# Fitting an antibody to an arsenical resistance operon repressor

An arginine-rich surface poses a double problem for a binder: each side chain ends in a positive charge that is costly to take out of water, yet has a greasy stem available for packing. This site on the arsenical resistance operon repressor from Actinomycetes mixed such arginines with polar and aromatic residues across helices, strands and a short loop.

Target: MSEDVTIATRQRRTKAPGDADCGTDPLCCVPLGDAGFTEADAERVANVLKAMGDPARVRVLALIRGALSGEVCVGELVEPLGLSQPTVSHHLRVMTEAGLLRRERRGSWAWYSINADRLAEIRTLLA

Starting antibody Fv: VH: QVQLQQSGPRLVRPSQTLSLTCAISGDSVTNTKVLWSWIRQSPSRGLEWLGRTYVSDKQYNDYAVSVKSRITVNPDTSRNQFTLQLNSVTPEDTALYYCAREEFSDDWSEFEYIAYWGQGTLVTVSS VL: QSALTQPASVSGSPGQSITISCTGTSSLVDYMDYVNWYQQHPDKAPKVLLYETSKRPSGVSSRFSGSKSGNTASLTISGLQAEDQADYHCSSAASESTSVFGGGTKLTVL

Structure prediction before any mutation:
Amino acid sequence: MSEDVTIATRQRRTKAPGDADCGTDPLCCVPLGDAGFTEADAERVANVLKAMGDPARVRVLALIRGALSGEVCVGELVEPLGLSQPTVSHHLRVMTEAGLLRRERRGSWAWYSINADRLAEIRTLLA
Amino acid sequence: QVQLQQSGPRLVRPSQTLSLTCAISGDSVTNTKVLWSWIRQSPSRGLEWLGRTYVSDKQYNDYAVSVKSRITVNPDTSRNQFTLQLNSVTPEDTALYYCAREEFSDDWSEFEYIAYWGQGTLVTVSS
Amino acid sequence: QSALTQPASVSGSPGQSITISCTGTSSLVDYMDYVNWYQQHPDKAPKVLLYETSKRPSGVSSRFSGSKSGNTASLTISGLQAEDQADYHCSSAASESTSVFGGGTKLTVL
């Protein structure tokens, strides 16, 4: 990540949490989080996390990360996952539409790789 | 309004190379949603799928096993066309040759069908 | 010699329903999830009639329907009409990256 996506939150501090004087400081109840982290950013991140929140899709990530080329096609996932091709294609579509995977068609097959920018964004948020 | 216009010689001598050209109008040979293929038809063999090319930032080709050692399909992005070369022809290669555009029902489909066919070129291989 | 076998010919009278079969070899079964059908009138290029086994392109009559059971796909033409007299070809994948056509079926409308 070449830019600092964790824009400075509004860091205005009031009294200690146990003795907060929110009634006299209009900023005392400032929402938690990064002030540069917009509602659109939250929605994008939430969509990626939802796409990750499935055992099959976590396994897809592991299989792609384990691939020597860093990418896989649908056919390479069917046997390791033990799922039908339509089910595998569904998972890949969910992950791609959420921005978690990149998809490139090469003839009759599409190839999938991890969108490193989206993972970096998640990693930065959770770090 | 996709149209495929074929050109090339109608008579080729045995051991020579059969060369055909398919000019594309209403689309680009670099369209990443489609594949460009050659099919031939003879009374003894019916329709035979020969091979195809797919063009993105790289060229990807697939060829039928029966002709794989002799066939080349090449795109020509500057002229918006693609070509068939079939080496070392014999009278068994006498056929009506079609160029074609293969498509998918949607971006997520992994199975193609032939949506557009050229007009056909009858090529006779004889001495 | 094709890996997809079709009857050489079928016939029917106007108004009848007919079925054309397309059967793959056992080695083809892993590549035959979907089958396409093409109609070809004399002296014309084929045109797609059905794709993905049963889907009709815009402009294809609902009289044409397709199904598949195991390694056998079927094209059914209901309400047979004179203009249905043509050759019919099935196709499927032959490997991970190649395709194959059946031998073709000549439909005669009596």

All structures and binding outcomes here were computed, not measured. Each variant was made from the best design so far, called the template. Antibody residues carry H: or L: for the heavy or light chain, target residues have no prefix, and numbering is sequential along each chain.

## 1. H:T32V

H:T32, in CDR-H1, only grazed R105. Swapping in valine left the antibody a weaker predicted binder. The variant could not be placed reliably on the target. Valine is about the size of threonine but lacks its hydroxyl, so polarity may have mattered here.

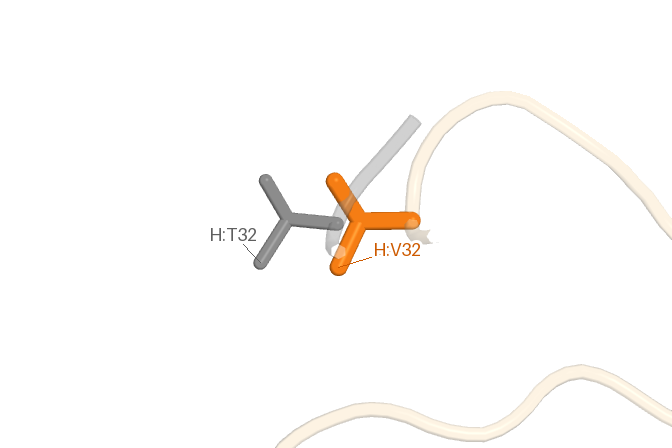
H:T32V, with the old side chain gray and the new one orange; target residues, blue in these close-ups, are too distant to appear. The close-ups each come from a single predicted structure, whose polar contacts are dashed; the description keeps to bonds found in a majority of the models.

## 2. H:S56K

H:S56, in CDR-H2, had no lasting contact with the target. With lysine there, the binder was predicted to underperform the template. No dependable binding geometry emerged, but a long, positive side chain may have been unwelcome near R105 and R106.

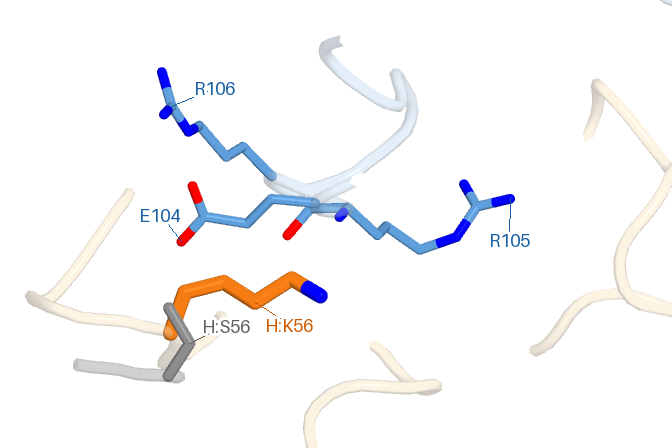
H:S56K, laid onto the template's pose, with E104, R105 and R106.

## 3. H:E110D

In CDR-H3, H:E110 lay against V74 and W109 and hydrogen-bonded to the backbone of A110. When introduced here, aspartate improved predicted binding, and the variant became the template.

H:D110 kept the W109 and A110 contacts, let go of V74 and formed a salt bridge with R105, while H:D107 lost its backbone hydrogen bond to that arginine. Being one methylene shorter, aspartate probably seated its carboxylate more comfortably between R105 and the target's backbone.

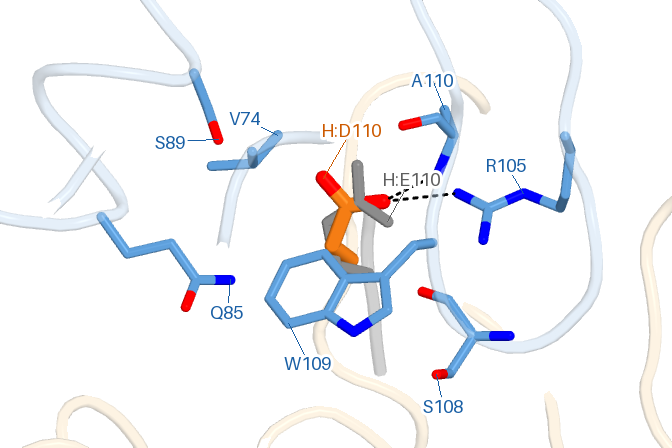
H:E110D, with V74, R105, W109 and A110 among its neighbours.

## 4. H:Y54E

The ring of H:Y54, in CDR-H2, rested across R105, R106 and G107. Following the edit to glutamate, computed binding was sharply reduced. The antibody's placement became uncertain. An acid might seem a natural partner for two arginines, but it apparently could not replace a broad aromatic face.

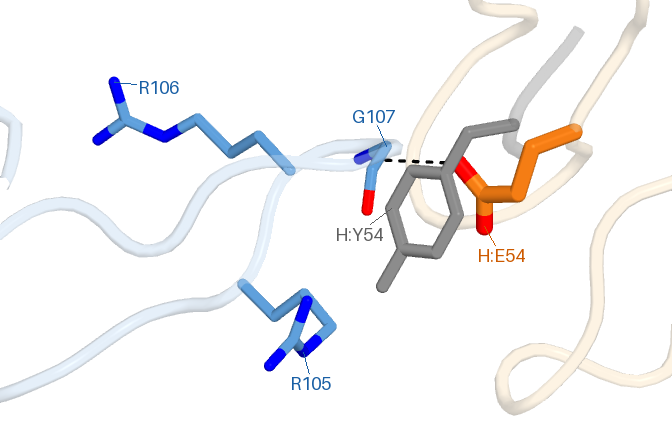
H:Y54E beside R105, R106 and G107.

## 5. L:S97T

L:S97, in CDR-L3, brushed S108 and W109. Swapping in threonine left an about equally good predicted binder, and the template stayed. Threonine touched the same residues just as lightly, suggesting that its extra methyl found room but little to do.

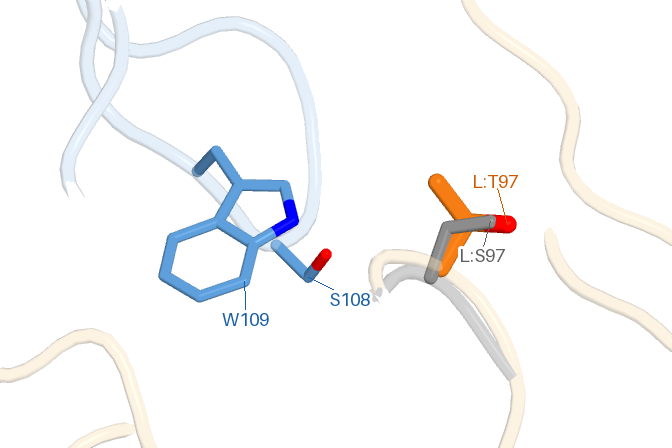
L:S97T beside S108 and W109.

## 6. H:F111S

H:F111, in CDR-H3, made only glancing contact with Q85. With serine in its place, the binder was expected to track the template closely, and the edit was not kept.

Serine also skimmed Q85. Elsewhere, H:E112 gained a hydrogen bond to S108, and L:D33 settled against Q85 and hydrogen-bonded to its backbone. Either the ring contributed little in this template, or these contacts made up for it.

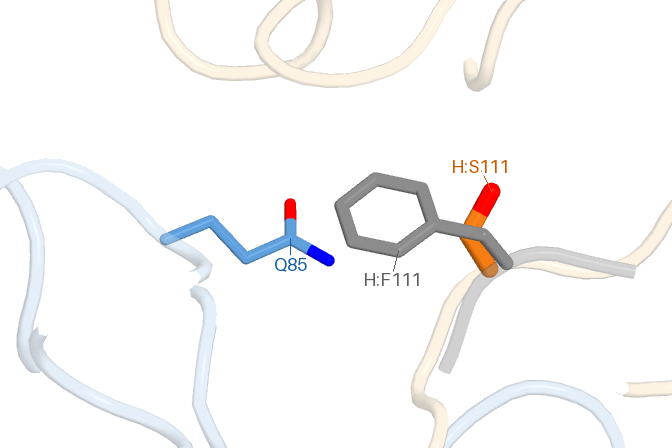
H:F111S beside Q85.

## 7. H:Y60L

H:Y60, in CDR-H2, leaned on R106. Introducing leucine severely impaired modelled binding. No trustworthy arrangement of the complex was found. Leucine is hydrophobic but branched, so R106 probably needed the flat surface or longer reach of tyrosine.

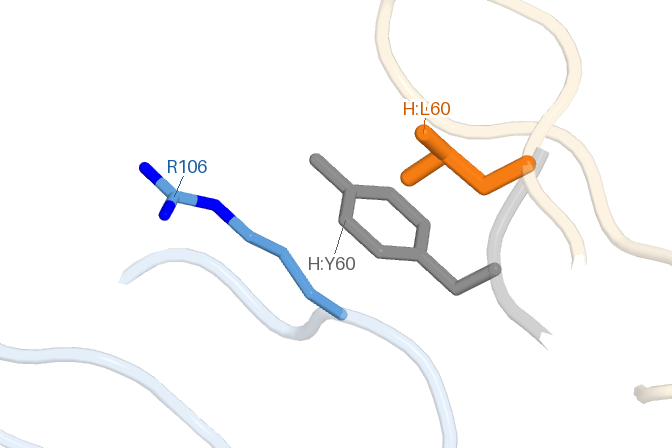
H:Y60L beside R106.

## 8. H:W108E

From CDR-H3, H:W108 spanned the helix residues R93, T96 and E97 and the strand residue R103. Following the edit to glutamate, predicted binding fell steeply. The variant had no well-defined position on the target. Losing the large indole likely removed the packing across helix and strand, and the new charge may also have repelled E97.

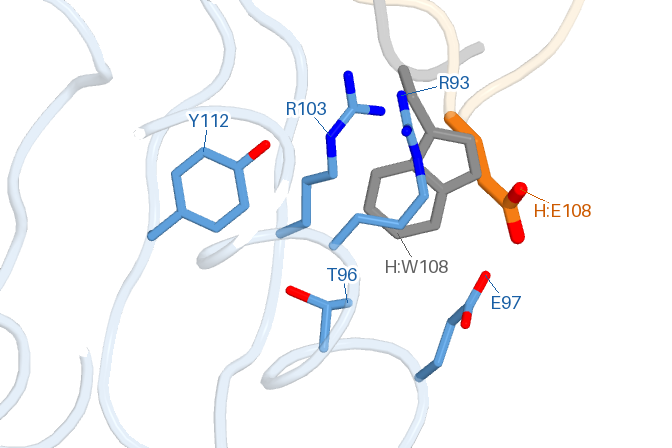
H:W108E with R93, T96, E97, R103 and Y112.

## 9. H:S105Y

H:S105 sat in CDR-H3 without consistently touching the target. Swapping in tyrosine made the antibody a far stronger predicted binder, and the edit was carried forward.

The tyrosine made no steady contact either. Instead, H:Y60 extended its packing to G107, and H:D62 and L:S97 gained hydrogen bonds to S108, while L:E96 lost its backbone hydrogen bond to W109. The ring may have braced CDR-H3 and shifted how the antibody sat, though the contacts did not establish this.

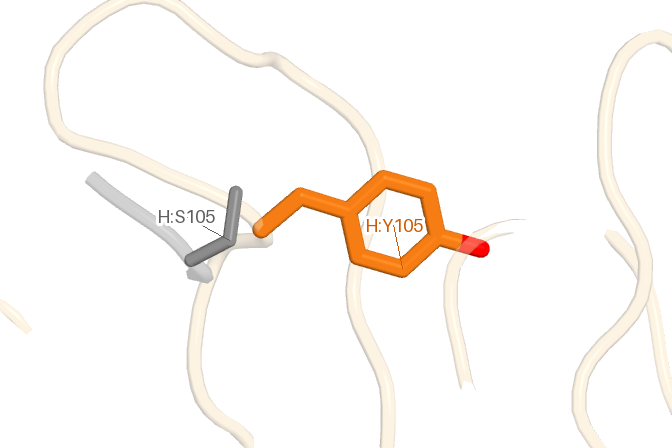
H:S105Y, with no target residue near enough to draw.

## 10. H:T32R

H:T32 still lay at the fringe of R105. With arginine at this position, the binder was predicted to underperform the template by a wide margin.

The new side chain scarcely touched R105, but the G107 and S108 contacts gained with H:S105Y disappeared, and the L:E96 backbone bond returned. Bulk or charge repulsion may have nudged the antibody aside. Together with the valine result, this suggested a preference for a small, polar residue.

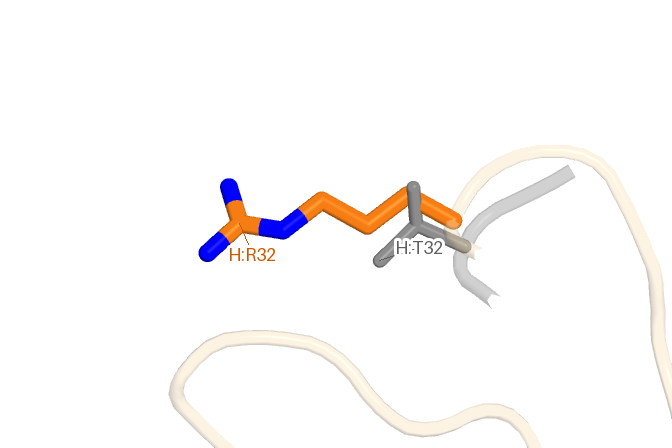
H:T32R, with no target residue within drawing range.

## 11. H:D110H

H:D110 paired with the charge of R105, rested on W109 and hydrogen-bonded to the A110 backbone. When introduced here, histidine greatly impaired computed binding.

It packed against Q85 and W109, hydrogen-bonded to Q85 and made a backbone hydrogen bond to S108, while several contacts elsewhere rearranged. The salt bridge and the A110 bond were gone, however, and the new contacts were apparently poor substitutes for a well-placed carboxylate.

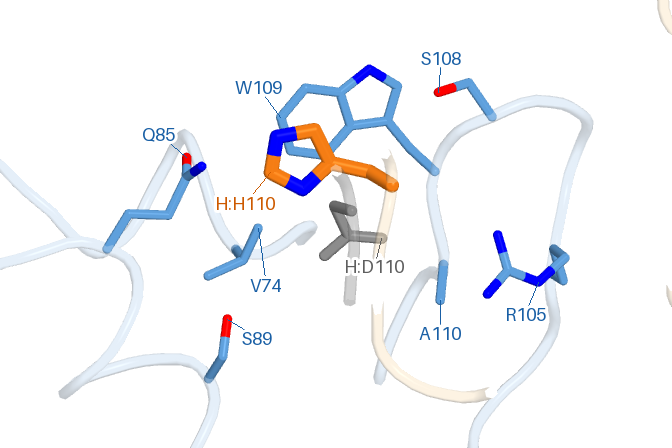
H:D110H, with neighbours including Q85, R105, S108, W109 and A110.

## 12. L:S97K

In this template, L:S97 hydrogen-bonded to S108 and W109. Following the edit to lysine, predicted binding was essentially unaltered, and serine was retained. Lysine traded those bonds for packing against W109. Since threonine had also been tolerated, this position seemed undemanding.

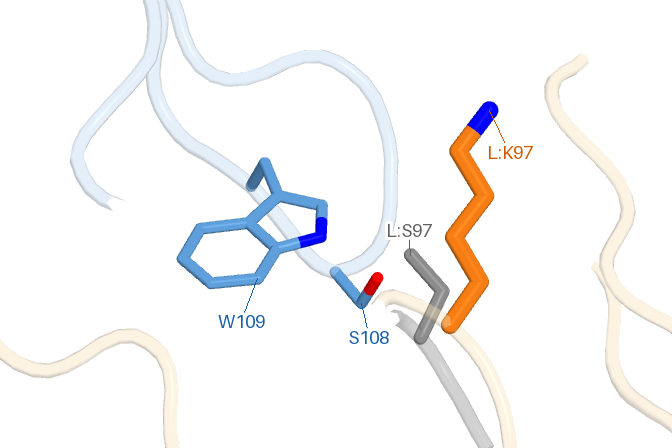
L:S97K beside S108 and W109.

## 13. H:L35Y

H:L35, in CDR-H1, nestled against the loop residues G107 and S108. Swapping in tyrosine left a much weaker predicted binder. The complex could not be modelled with confidence. Glycine lets a partner come right up to the backbone, and this close fit probably left no room for a ring.

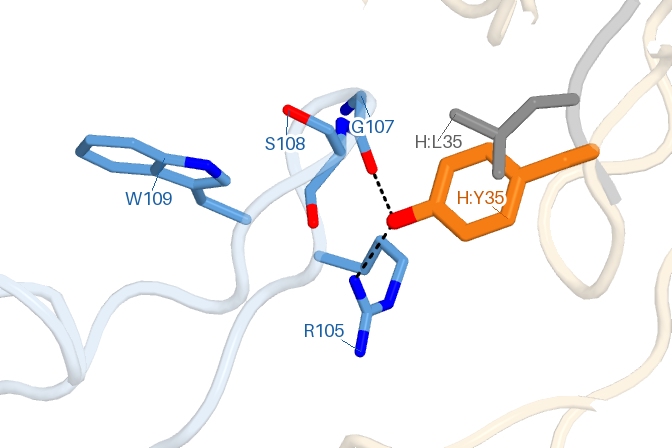
H:L35Y with R105, G107, S108 and W109.

## 14. H:E112L

H:E112, in CDR-H3, only just reached S108. With leucine there, the antibody was expected to outbind the template, and so replaced it.

Leucine touched S108 no more firmly. Elsewhere, L:E96 regained its backbone hydrogen bond to W109, H:D57 no longer sat close to the like charge of E104, and L:S97 lost its bond to S108. The benefit was probably indirect, perhaps through a small shift that eased the repulsion.

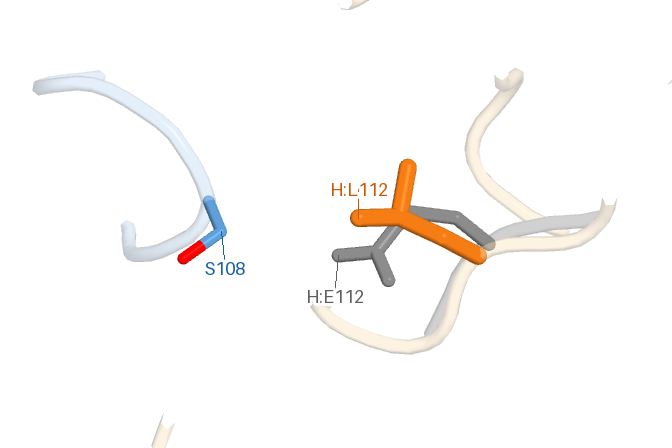
H:E112L beside S108.

## 15. L:D30R

L:D30, in CDR-L1, had no regular partner on the target. Introducing arginine impaired predicted binding.

It formed a hydrogen bond to Q85, and H:D107 regained its backbone bond to R105. However, H:F111 and L:D33 came away from P86, H:D62 lost S108, and H:D57 returned to the vicinity of E104. Reaching Q85 seemed to cost more than it earned.

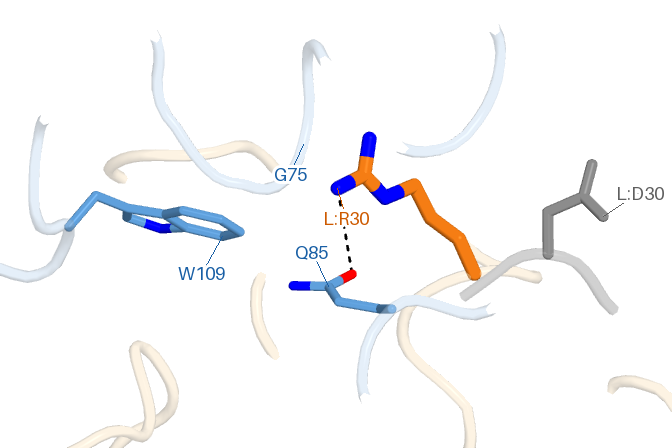
L:D30R with G75, Q85 and W109.

## 16. H:D110E

H:D110 still engaged R105, W109 and the A110 backbone. Following the edit back to glutamate, now alongside H:Y105 and H:L112, modelled binding was reduced.

Glutamate kept all those interactions, including the salt bridge, and added packing against V74. H:D107 recovered its backbone bond to R105, but the hydrogen bonds from H:D62 to S108 and from L:S97 to W109 were lost. The salt bridge alone therefore could not explain aspartate's advantage. More likely, the shorter side chain suited the surrounding interface.

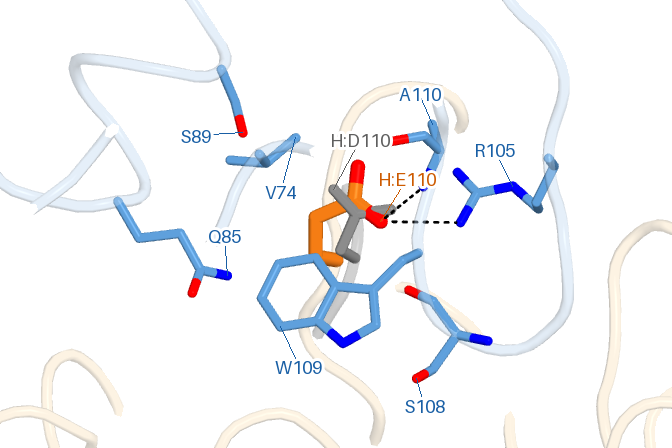
H:D110E, with neighbours including V74, R105, S108, W109 and A110.

## The resulting design and its interface

Variant 14 ranked highest overall. It carried H:S105Y, H:E110D and H:E112L, had a confidently modelled interface and was predicted to bind far better than the start.

Final antibody Fv: VH: QVQLQQSGPRLVRPSQTLSLTCAISGDSVTNTKVLWSWIRQSPSRGLEWLGRTYVSDKQYNDYAVSVKSRITVNPDTSRNQFTLQLNSVTPEDTALYYCAREEFYDDWSDFLYIAYWGQGTLVTVSS VL: QSALTQPASVSGSPGQSITISCTGTSSLVDYMDYVNWYQQHPDKAPKVLLYETSKRPSGVSSRFSGSKSGNTASLTISGLQAEDQADYHCSSAASESTSVFGGGTKLTVL

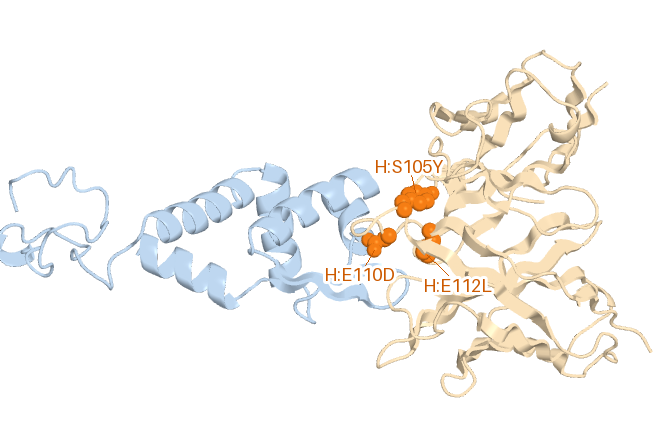
The whole final complex, with the target pale blue, the antibody pale orange and the side chains that differ from the start as orange spheres.

The predictions favored aromatic faces against this target's arginines: H:Y54 on R105, H:Y60 on R106, and H:W108 across R93 and R103. They also favored a short acid at H:110, meeting R105 and the A110 backbone, and leucine over a larger ring at H:35, against G107 and S108. H:F104 and the backbones of H:D107 and H:S109 contacted the same stretch of the target, though these positions were never varied.

Where direct contact was slight or absent, the predictions preferred tyrosine at H:105, leucine at H:112 and small, polar residues at H:32 and H:56. L:97 was forgiving, as was H:111 in an earlier template. The changes to avoid were replacing the key rings with acids or leucine, crowding the glycine loop, lengthening or removing the acid at H:110, and adding positive charge at H:32, H:56 or L:30.